The binder covered a surface of the ribosomal protein S18 acetylase RimI-like enzyme from Pseudomonadota where helices, strands and loops meet, mixing aromatic and aliphatic side chains with several acidic ones. All structures were computed, and every statement about binding rests on a prediction for the interface rather than a measurement.

Target sequence: MPAEIRPALLSDIPAVFRVRTSVRENHLSIEQLSQMGITKEAVAEMIAASSCAWVAVVDYQVVGFSMIDIDEASLFAAFVLPAFAGRGLGRQLVSAAEAELFRHHSEIWLETGRETRAAGFYRSLGWGNEQDIGHLDIRLTKRRS

Starting binder sequence: MNYEGMTVDELFKELRRLFEEDIAEAYKLARYIKENAKEPLTEERKAFSKKVGRERVIYLMSEVPRL

Modelled complex:
């Protein structure tokens, strides 16, 4: 069954957190998991206020998400469960995010790890103008075509 | 820190300080203010509280730590 890409609903929030914790398993402490409960209300407020998040759904399961900060012109999150990687879901999640950001801004940005596969992925989507921002991280930008 | 007895002005002074130092604690204080304010917040203060919440989400969900 093909993936559905759609705006995130409030009911998706638990699944969004599940995806987020599943892709960085070795970096989460018990303390960090507790803090995620504190943050879910803020995510709900963001989603209720604007078109700031998208989910990828396969067989009724959220398997990926993306999130933007419209005011800052940034894409700050794009994650897909490892078992669903390589199926174009990340591209679709980022495309939806870009479309919304470009409704508000002519130039948008993101930050990602230099030595991750993500940098190459974003370059293949037309992100460029790489800037070293320290700690093995880079900033990329993209302009409205 | 015990926030009982603090005025809205004092609470927002502390909130702005925490925003620069500890976004998790800033978010907790923003929640406390929302639940306990004795008077309506100005639009500027409402906007700042939303900014704290947004930054907390960005911090937790981001691909890289926000500096």
């Amino acid at each position: 069954m093909p993936a559905e890409i759609r705006p995130a609903l409030l009911s998706d929030i638990p699944a969004v957190f599940r995806v987020r914790t599943s892709v960085r398993e070795n970096h989460l402490s018990i303390e960090q998991l507790s803090q995620m409960g504190i943050t879910k209300e803020a995510v709900a407020e963001m989603i209720a206020a604007s078109s700031c998040a998208w989910v990828a759904v396969v067989d009724y399961q959220v398997v990926g998400f993306s999130m933007i900060d419209i005011d800052e012109a940034s894409l700050f999150a794009a994650f897909v469960l490892p078992a669903f990687a390589g199926r174009g879901l990340g591209r679709q999640l980022v495309s939806a995010a870009e479309a919304e950001l470009f409704r508000h801004h002519s130039e948008i940005w993101l930050e990602t790890g230099r030595e991750t596969r993500a940098a190459g992925f974003y370059r293949s989507l037309g992100w460029g103008n790489e800037q070293d921002i320290g700690h093995l991280d880079i900033r990329l930008t993209k302009r409205r075509s | 820190m015990n926030y009982e007895g603090m005025t809205v002005d004092e609470l927002f002074k502390e909130l702005r300080r925490l925003f620069e130092e500890d976004i998790a604690e800033a978010y907790k204080l923003a929640r406390y203010i929302k639940e306990n304010a004795k008077e309506p917040l100005t639009e500027e203060r409402k906007a700042f509280s939303k900014k704290v919440g947004r930054e907390r989400v960005i911090y937790l969900m981001s691909e890289v730590p926000r500096l």

The first mutant combined the binder changes E39D, R54K, V57A and M61L. E39 had no steady partner, while in helix 3, R54 touched target M46 and D71, V57 met target A42, V43 and M46, and M61 lay among target F17, R20, F65, M67 and F76. The set was predicted to be strongly deleterious. No reliable pose emerged, and no single change could be blamed.

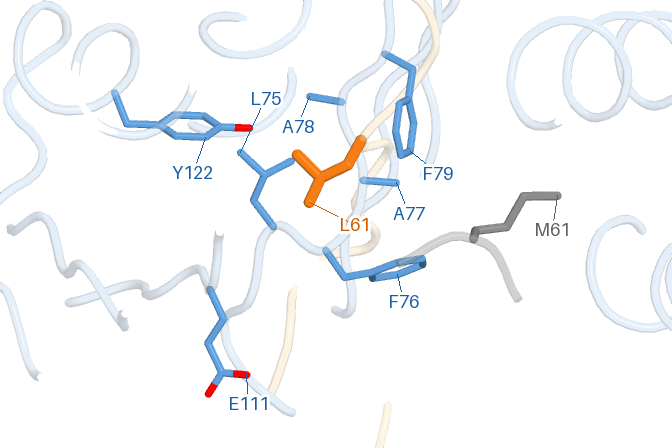
M61L overlaid on the earlier pose near target F76, F79 and Y122, with the old side chain gray, the new one orange and target residues blue. Here and below, any dashes link polar atoms that lie close in one sampled model; only those that persist from model to model count as bonds in the text.

R31E, R56K, E63K and L67F came next. R31 grazed target I38 and E41, R56 touched target T39, and in the C-terminal loop E63 contacted target F76, F79 and Y122 while L67 was free. This mutant was predicted to be deleterious. Its placement was uncertain, although a glutamate at 31 might have repelled target E41.

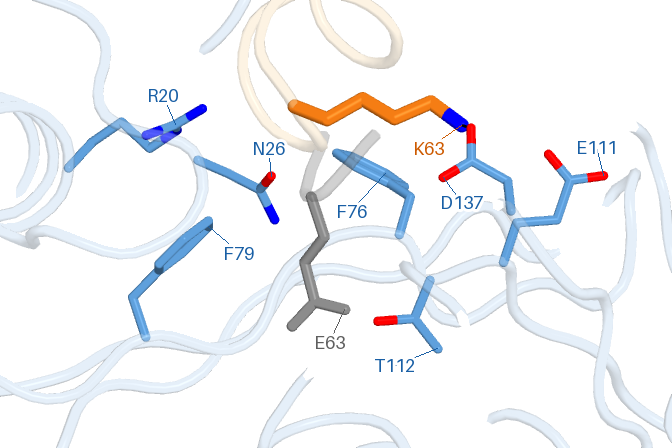
E63K with target R20, N26, F76, F79 and E111.

R54W and V57F put aromatic rings in place of the arginine that paired with target D71 and the valine against target A42, V43 and M46. The prediction was strongly deleterious, with no dependable pose. Loss of the salt bridge or crowding against the target helix could have been responsible.

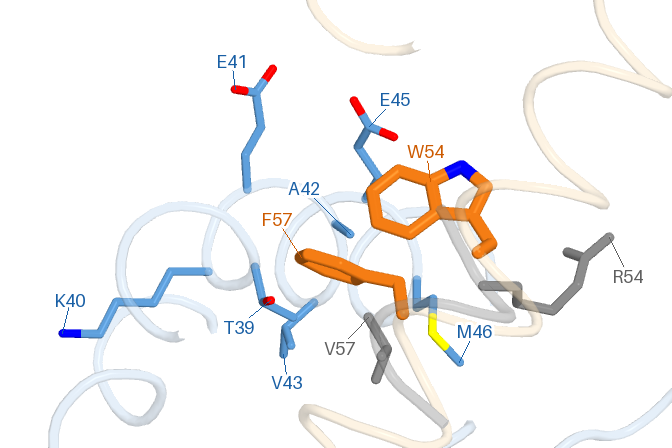
V57F and R54W overlaid on the earlier pose beside target A42, V43, E45 and M46.

In helix 2, A24Q lengthened a residue that only brushed target Q35, while in helix 3, I58L reshaped one resting on target D69 and F76. Together they were predicted to be strongly deleterious. The binder could not be placed reliably, so contacts offered no explanation for the cost of such modest changes.

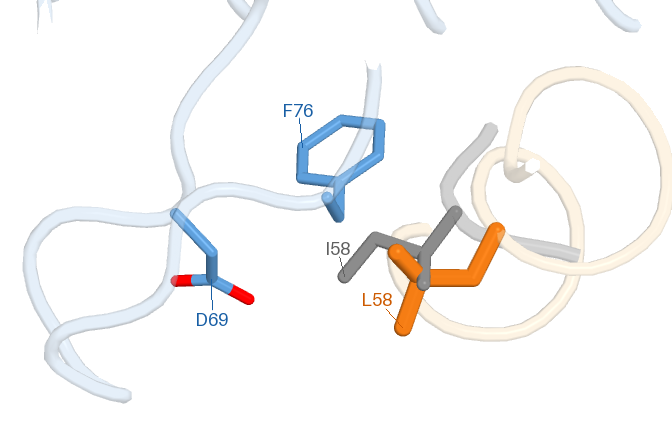
I58L with target D69 and F76.

V57A and M61L were then tested as a pair, trimming the valine on target A42, V43 and M46 and replacing the methionine among the target's phenylalanines. The pair was predicted to be neutral. A57 only skimmed the target, L61 retained target F17, R20 and M67, and binder L60 lost target F17. The first mutant's penalty therefore seemed to require E39D or R54K, perhaps in combination with these changes.

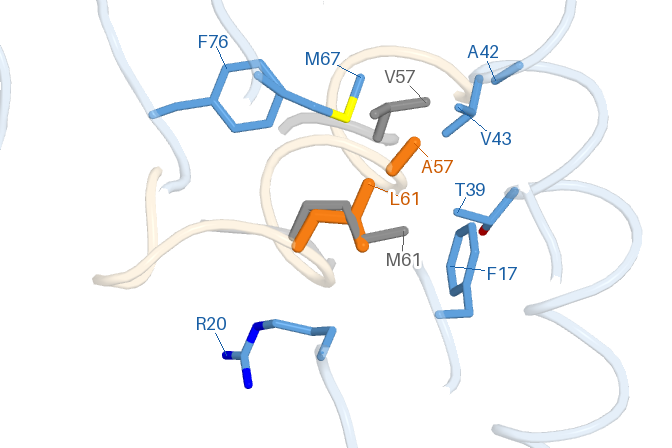
M61L and V57A with target F17, R20, A42, V43 and M67.

E63P and L67R altered the C-terminal loop. E63 had hydrogen-bonded to target Y122 and the F76 backbone and leaned on F79, whereas L67 had no lasting contact. This mutant was predicted to be beneficial and became the best design so far. P63 kept target F79, R67 reached target H135, and the backbones of binder S62 and V64 gained hydrogen bonds to target N26, although M61 lost its bond to target R20. Proline may have stiffened the loop in a useful shape, and the added positive charge may have suited the acidic surroundings, but neither change was tested alone.

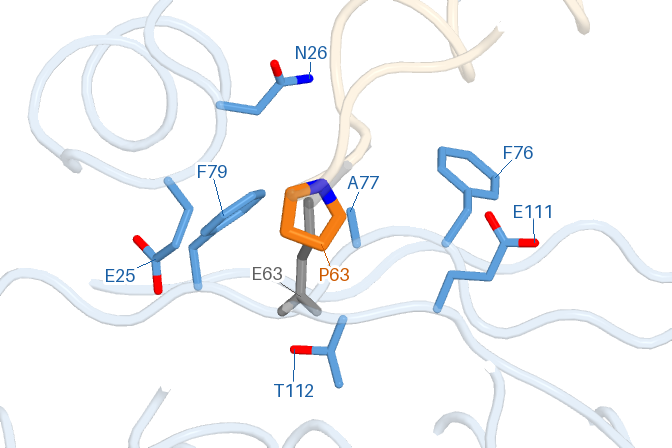
E63P with target E25, N26, F76 and F79.

On that background, R54Y and V57S replaced the partner of target D71 and the valine against target A42, V43, M46 and F76. They were predicted to be strongly deleterious, and no credible pose resulted. Tyrosine cannot form a salt bridge, and serine's hydroxyl was probably ill suited to a nonpolar patch.

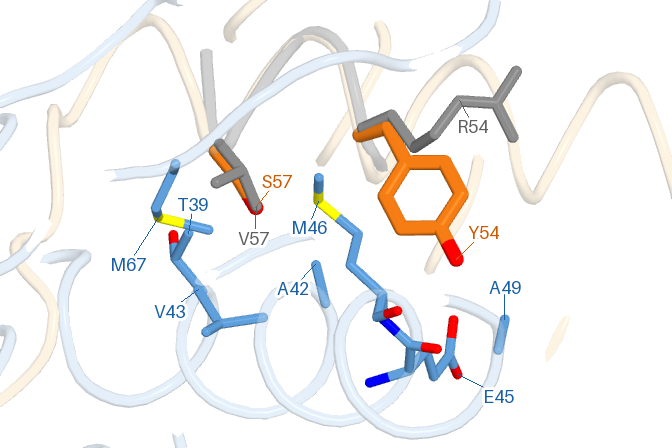
V57S and R54Y overlaid on the earlier pose near target A42, V43, M46 and M67.

V57Y and V64Y enlarged the same helix 3 valine and a loop valine that lay on target E111, T112 and D137. A strongly deleterious effect was predicted, with no settled binding mode. One or both sites may have lacked room for a ring.

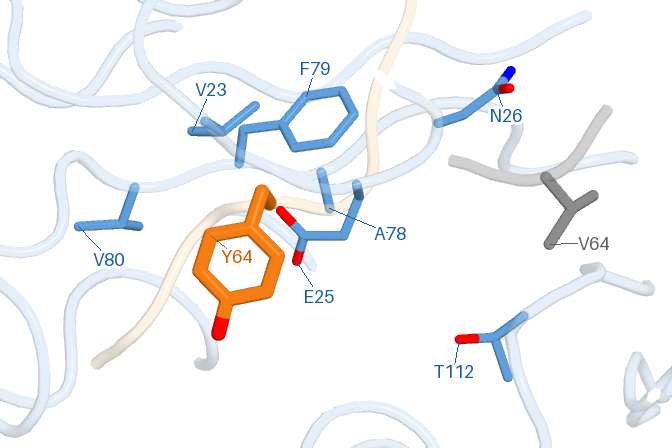
V64Y overlaid on the earlier pose near target E25, N26, F79 and T112.

R31F and R66E removed two arginines. R31 now lay on target I38 and formed a salt bridge with target E41, while R66 had no regular partner. The mutant was predicted to be strongly deleterious and had no trustworthy pose. Losing positive charge against an acidic surface was a plausible cause.

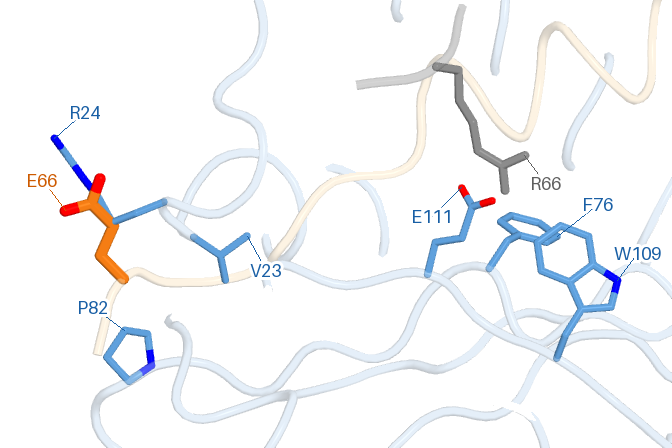
R66E overlaid on the earlier pose near target V23, R24, W109 and E111.

L60D and P63Y changed a leucine that touched target F17, L28, Q32 and T39 and the proline on target F79. The pair was predicted to be strongly deleterious. With the pose unresolved, the cost of burying a carboxylate beside target F17 was a likely reason, though loss of the proline may have contributed.

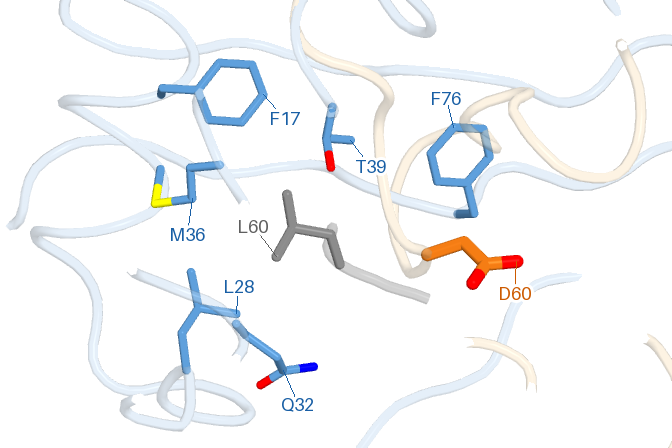
L60D overlaid on the earlier pose among target F17, L28, Q32 and T39.

Another mutant carried Y27W, M61L, V64N and R67T. Y27 had hydrogen-bonded to the target I38 backbone and lain along I38, T39 and A42. M61 occupied the target's aromatic cluster, V64 met target E111, T112 and D137, and R67 touched target H135. The combination was predicted to be strongly deleterious, leaving no clear pose. Because M61L had been tolerated earlier, suspicion fell on the other three changes.

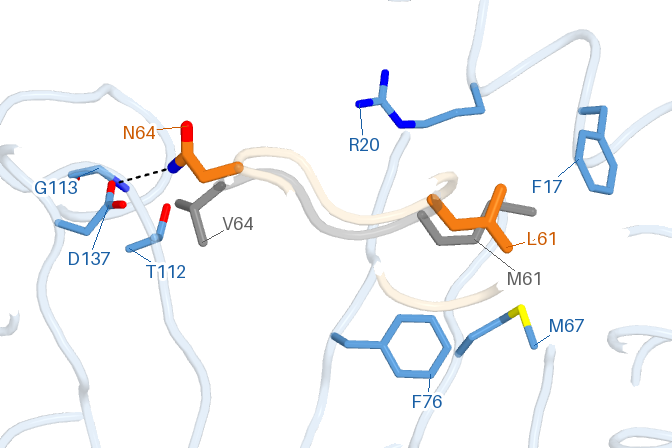
M61L and V64N with target F17, R20, F76, T112 and D137.

R31F was next paired with M61L, replacing the arginine on target I38 and E41 and the methionine on target F17, R20, F65 and F76. Here the prediction was deleterious. F31 kept target I38 without the salt bridge, L61 lost target F17, and the binder's loop lost contacts with target N26. The missing charge pair and the loosened loop could each have mattered.

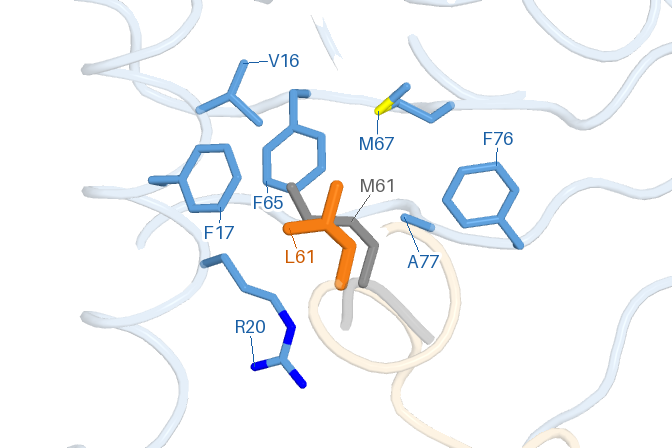
M61L with target F17, R20, F65 and F76.

Y27V, R56Q, V57W and R66I changed the tyrosine along target I38, an arginine hydrogen-bonded to target Q35, the valine facing target V43 and an unengaged loop arginine. This mutant was predicted to be strongly deleterious, and its position on the target was undefined. Like the earlier mutants with a ring at 57, it suggested limited space there, although none isolated that change.

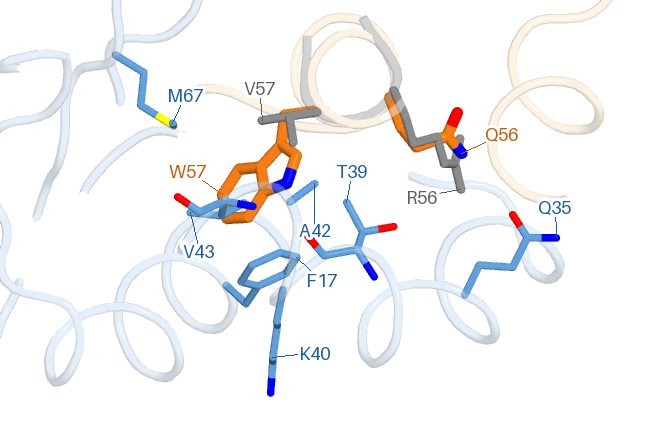
V57W and R56Q overlaid on the earlier pose near target Q35, T39, A42 and V43.

K28Y, R31H, V64S and R67L followed. K28 had grazed target Q35, R31 paired with target E41, V64 lay on target E111, T112 and D137, and R67 met target H135. The predicted effect was strongly deleterious, without a convincing pose. Removing three positive charges, or the nonpolar side chain at 64, may have accounted for it.

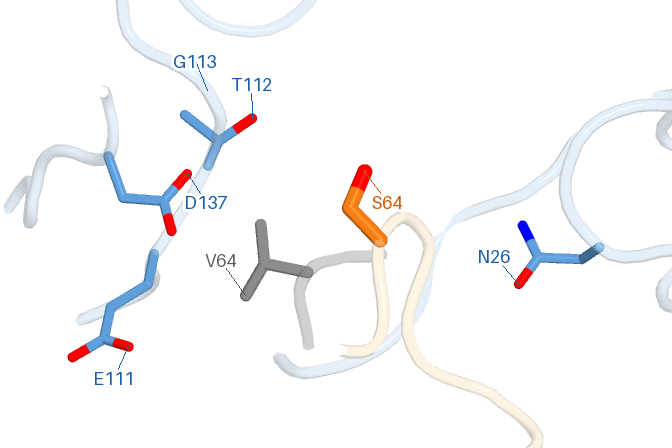
V64S with target N26, E111, T112 and D137.

I58L and L60E altered the isoleucine on target D69 and F76 and the leucine beside target F17 and L28. They were predicted to be strongly deleterious, and no reliable complex was modelled. An acid at 60 again seemed a poor match for nonpolar neighbours, but I58L had also appeared in an earlier unfavorable mutant.

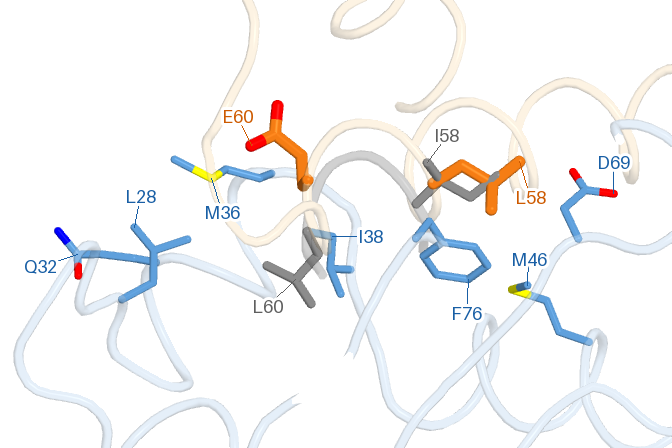
L60E and I58L with target L28, Q32, M36, D69 and F76.

Y59E and M61L replaced a tyrosine resting on target Q32 and the methionine in the target's aromatic cluster. The pair was predicted to be beneficial and was carried forward. E59 made no steady contact, while L61 kept target F17, R20, F65 and F76 and regained the backbone hydrogen bond to R20. That bond may have helped, but binder L60 lost target L28 and V64 lost its bond to target N26, so the contacts explained the gain only partly.

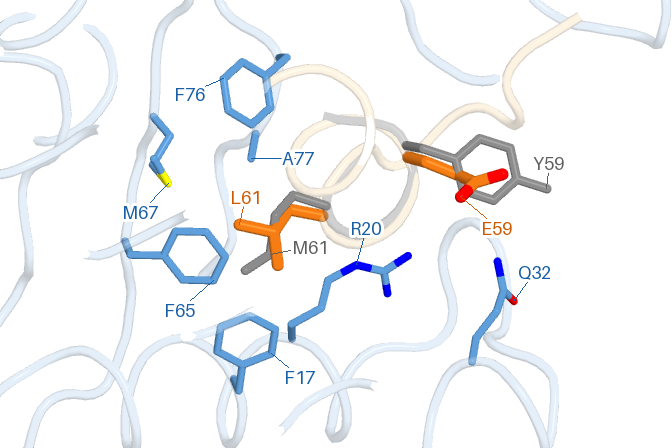
M61L and Y59E with target F17, R20, Q32, F65 and F76.

K28F, R31Y, P65I and R67K were made in the new best design so far. K28 had touched target Q35, R31 paired with target E41, P65 brushed target D137, and R67 formed a hydrogen bond with target H135 and a salt bridge with D137. The mutant was predicted to be deleterious. F28 and K67 had no steady partners, Y31 kept only target I38, and I65 added nothing. Loss of the two salt bridges was the likeliest explanation.

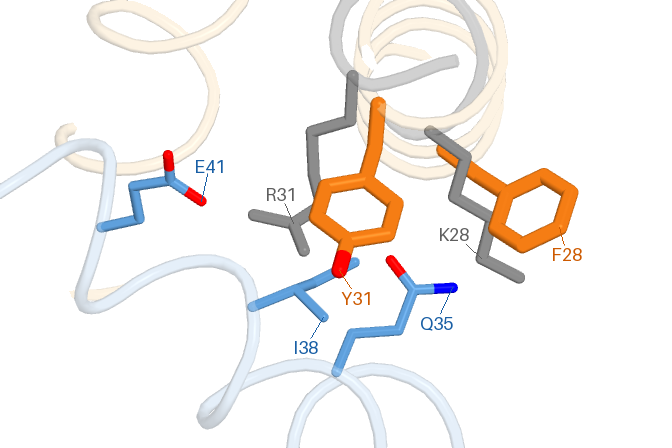
R31Y and K28F with target Q35, I38 and E41.

R54K, R56F, E59Y and V64I were combined next. R54 had touched only target M46, R56 hydrogen-bonded to target Q35, E59 was free, and V64 lay on target E111, T112 and D137. These changes were predicted to be beneficial and were retained. K54 formed salt bridges with target D69 and D71, F56 spread across target M36, I38, T39 and A42, and the restored Y59 met target M36. I64 kept the valine's partners and regained the backbone bond to target N26, while binder Y27 moved its hydrogen bond to target E45. Broader nonpolar packing and better charge pairing probably both helped, though their shares could not be separated.

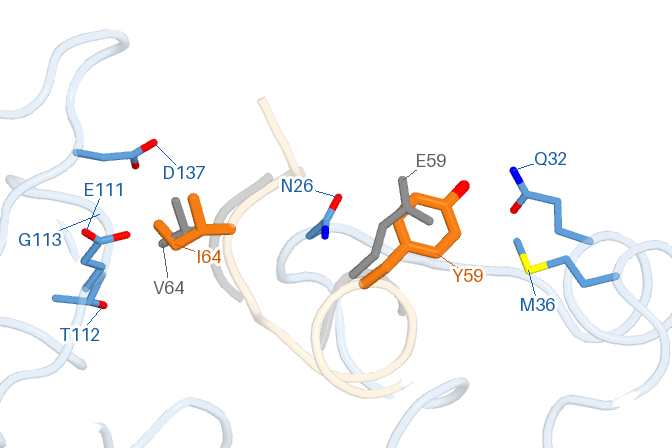
V64I and E59Y with target N26, M36, E111, T112 and D137.

This mutant was the best design overall and was predicted to bind far better than the start, from which it differed by R54K, R56F, M61L, E63P, V64I and L67R.

Final binder sequence: MNYEGMTVDELFKELRRLFEEDIAEAYKLARYIKENAKEPLTEERKAFSKKVGKEFVIYLLSPIPRR

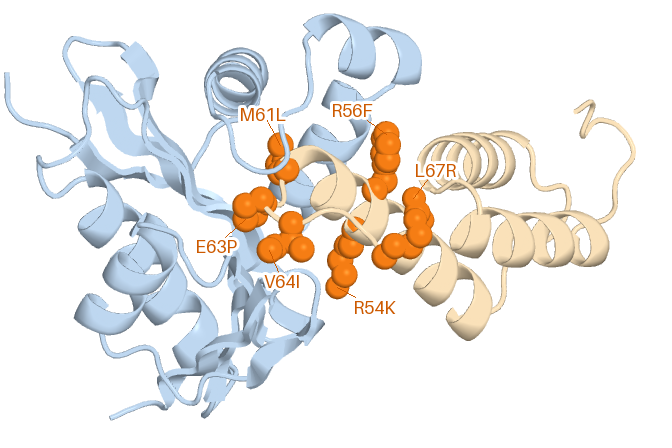
The final complex, with the target pale blue, the binder pale orange and side chains that differ from the start as orange spheres.

Taken together, the predictions favored a nonpolar face on binder helix 3: phenylalanine at 56 over target M36 and I38, a compact valine at 57, isoleucine at 58 on target F76, and leucines at 60 and 61 among the target's phenylalanines. Around that face they favored tyrosine at 27 and positive charge near the target's acids, with arginine at 31 and 67 and, in the final setting, lysine at 54. In the loop, they favored proline at 63 on target F79, a branched nonpolar residue at 64, and backbone hydrogen bonds to target R20 and N26. They disfavored mutants with rings or serine at 57, leucine at 58, acids at 60, polar or aromatic residues at 64, or no positive charge at 31 or 54. Because every mutant carried several changes, these preferences were inferred from combinations.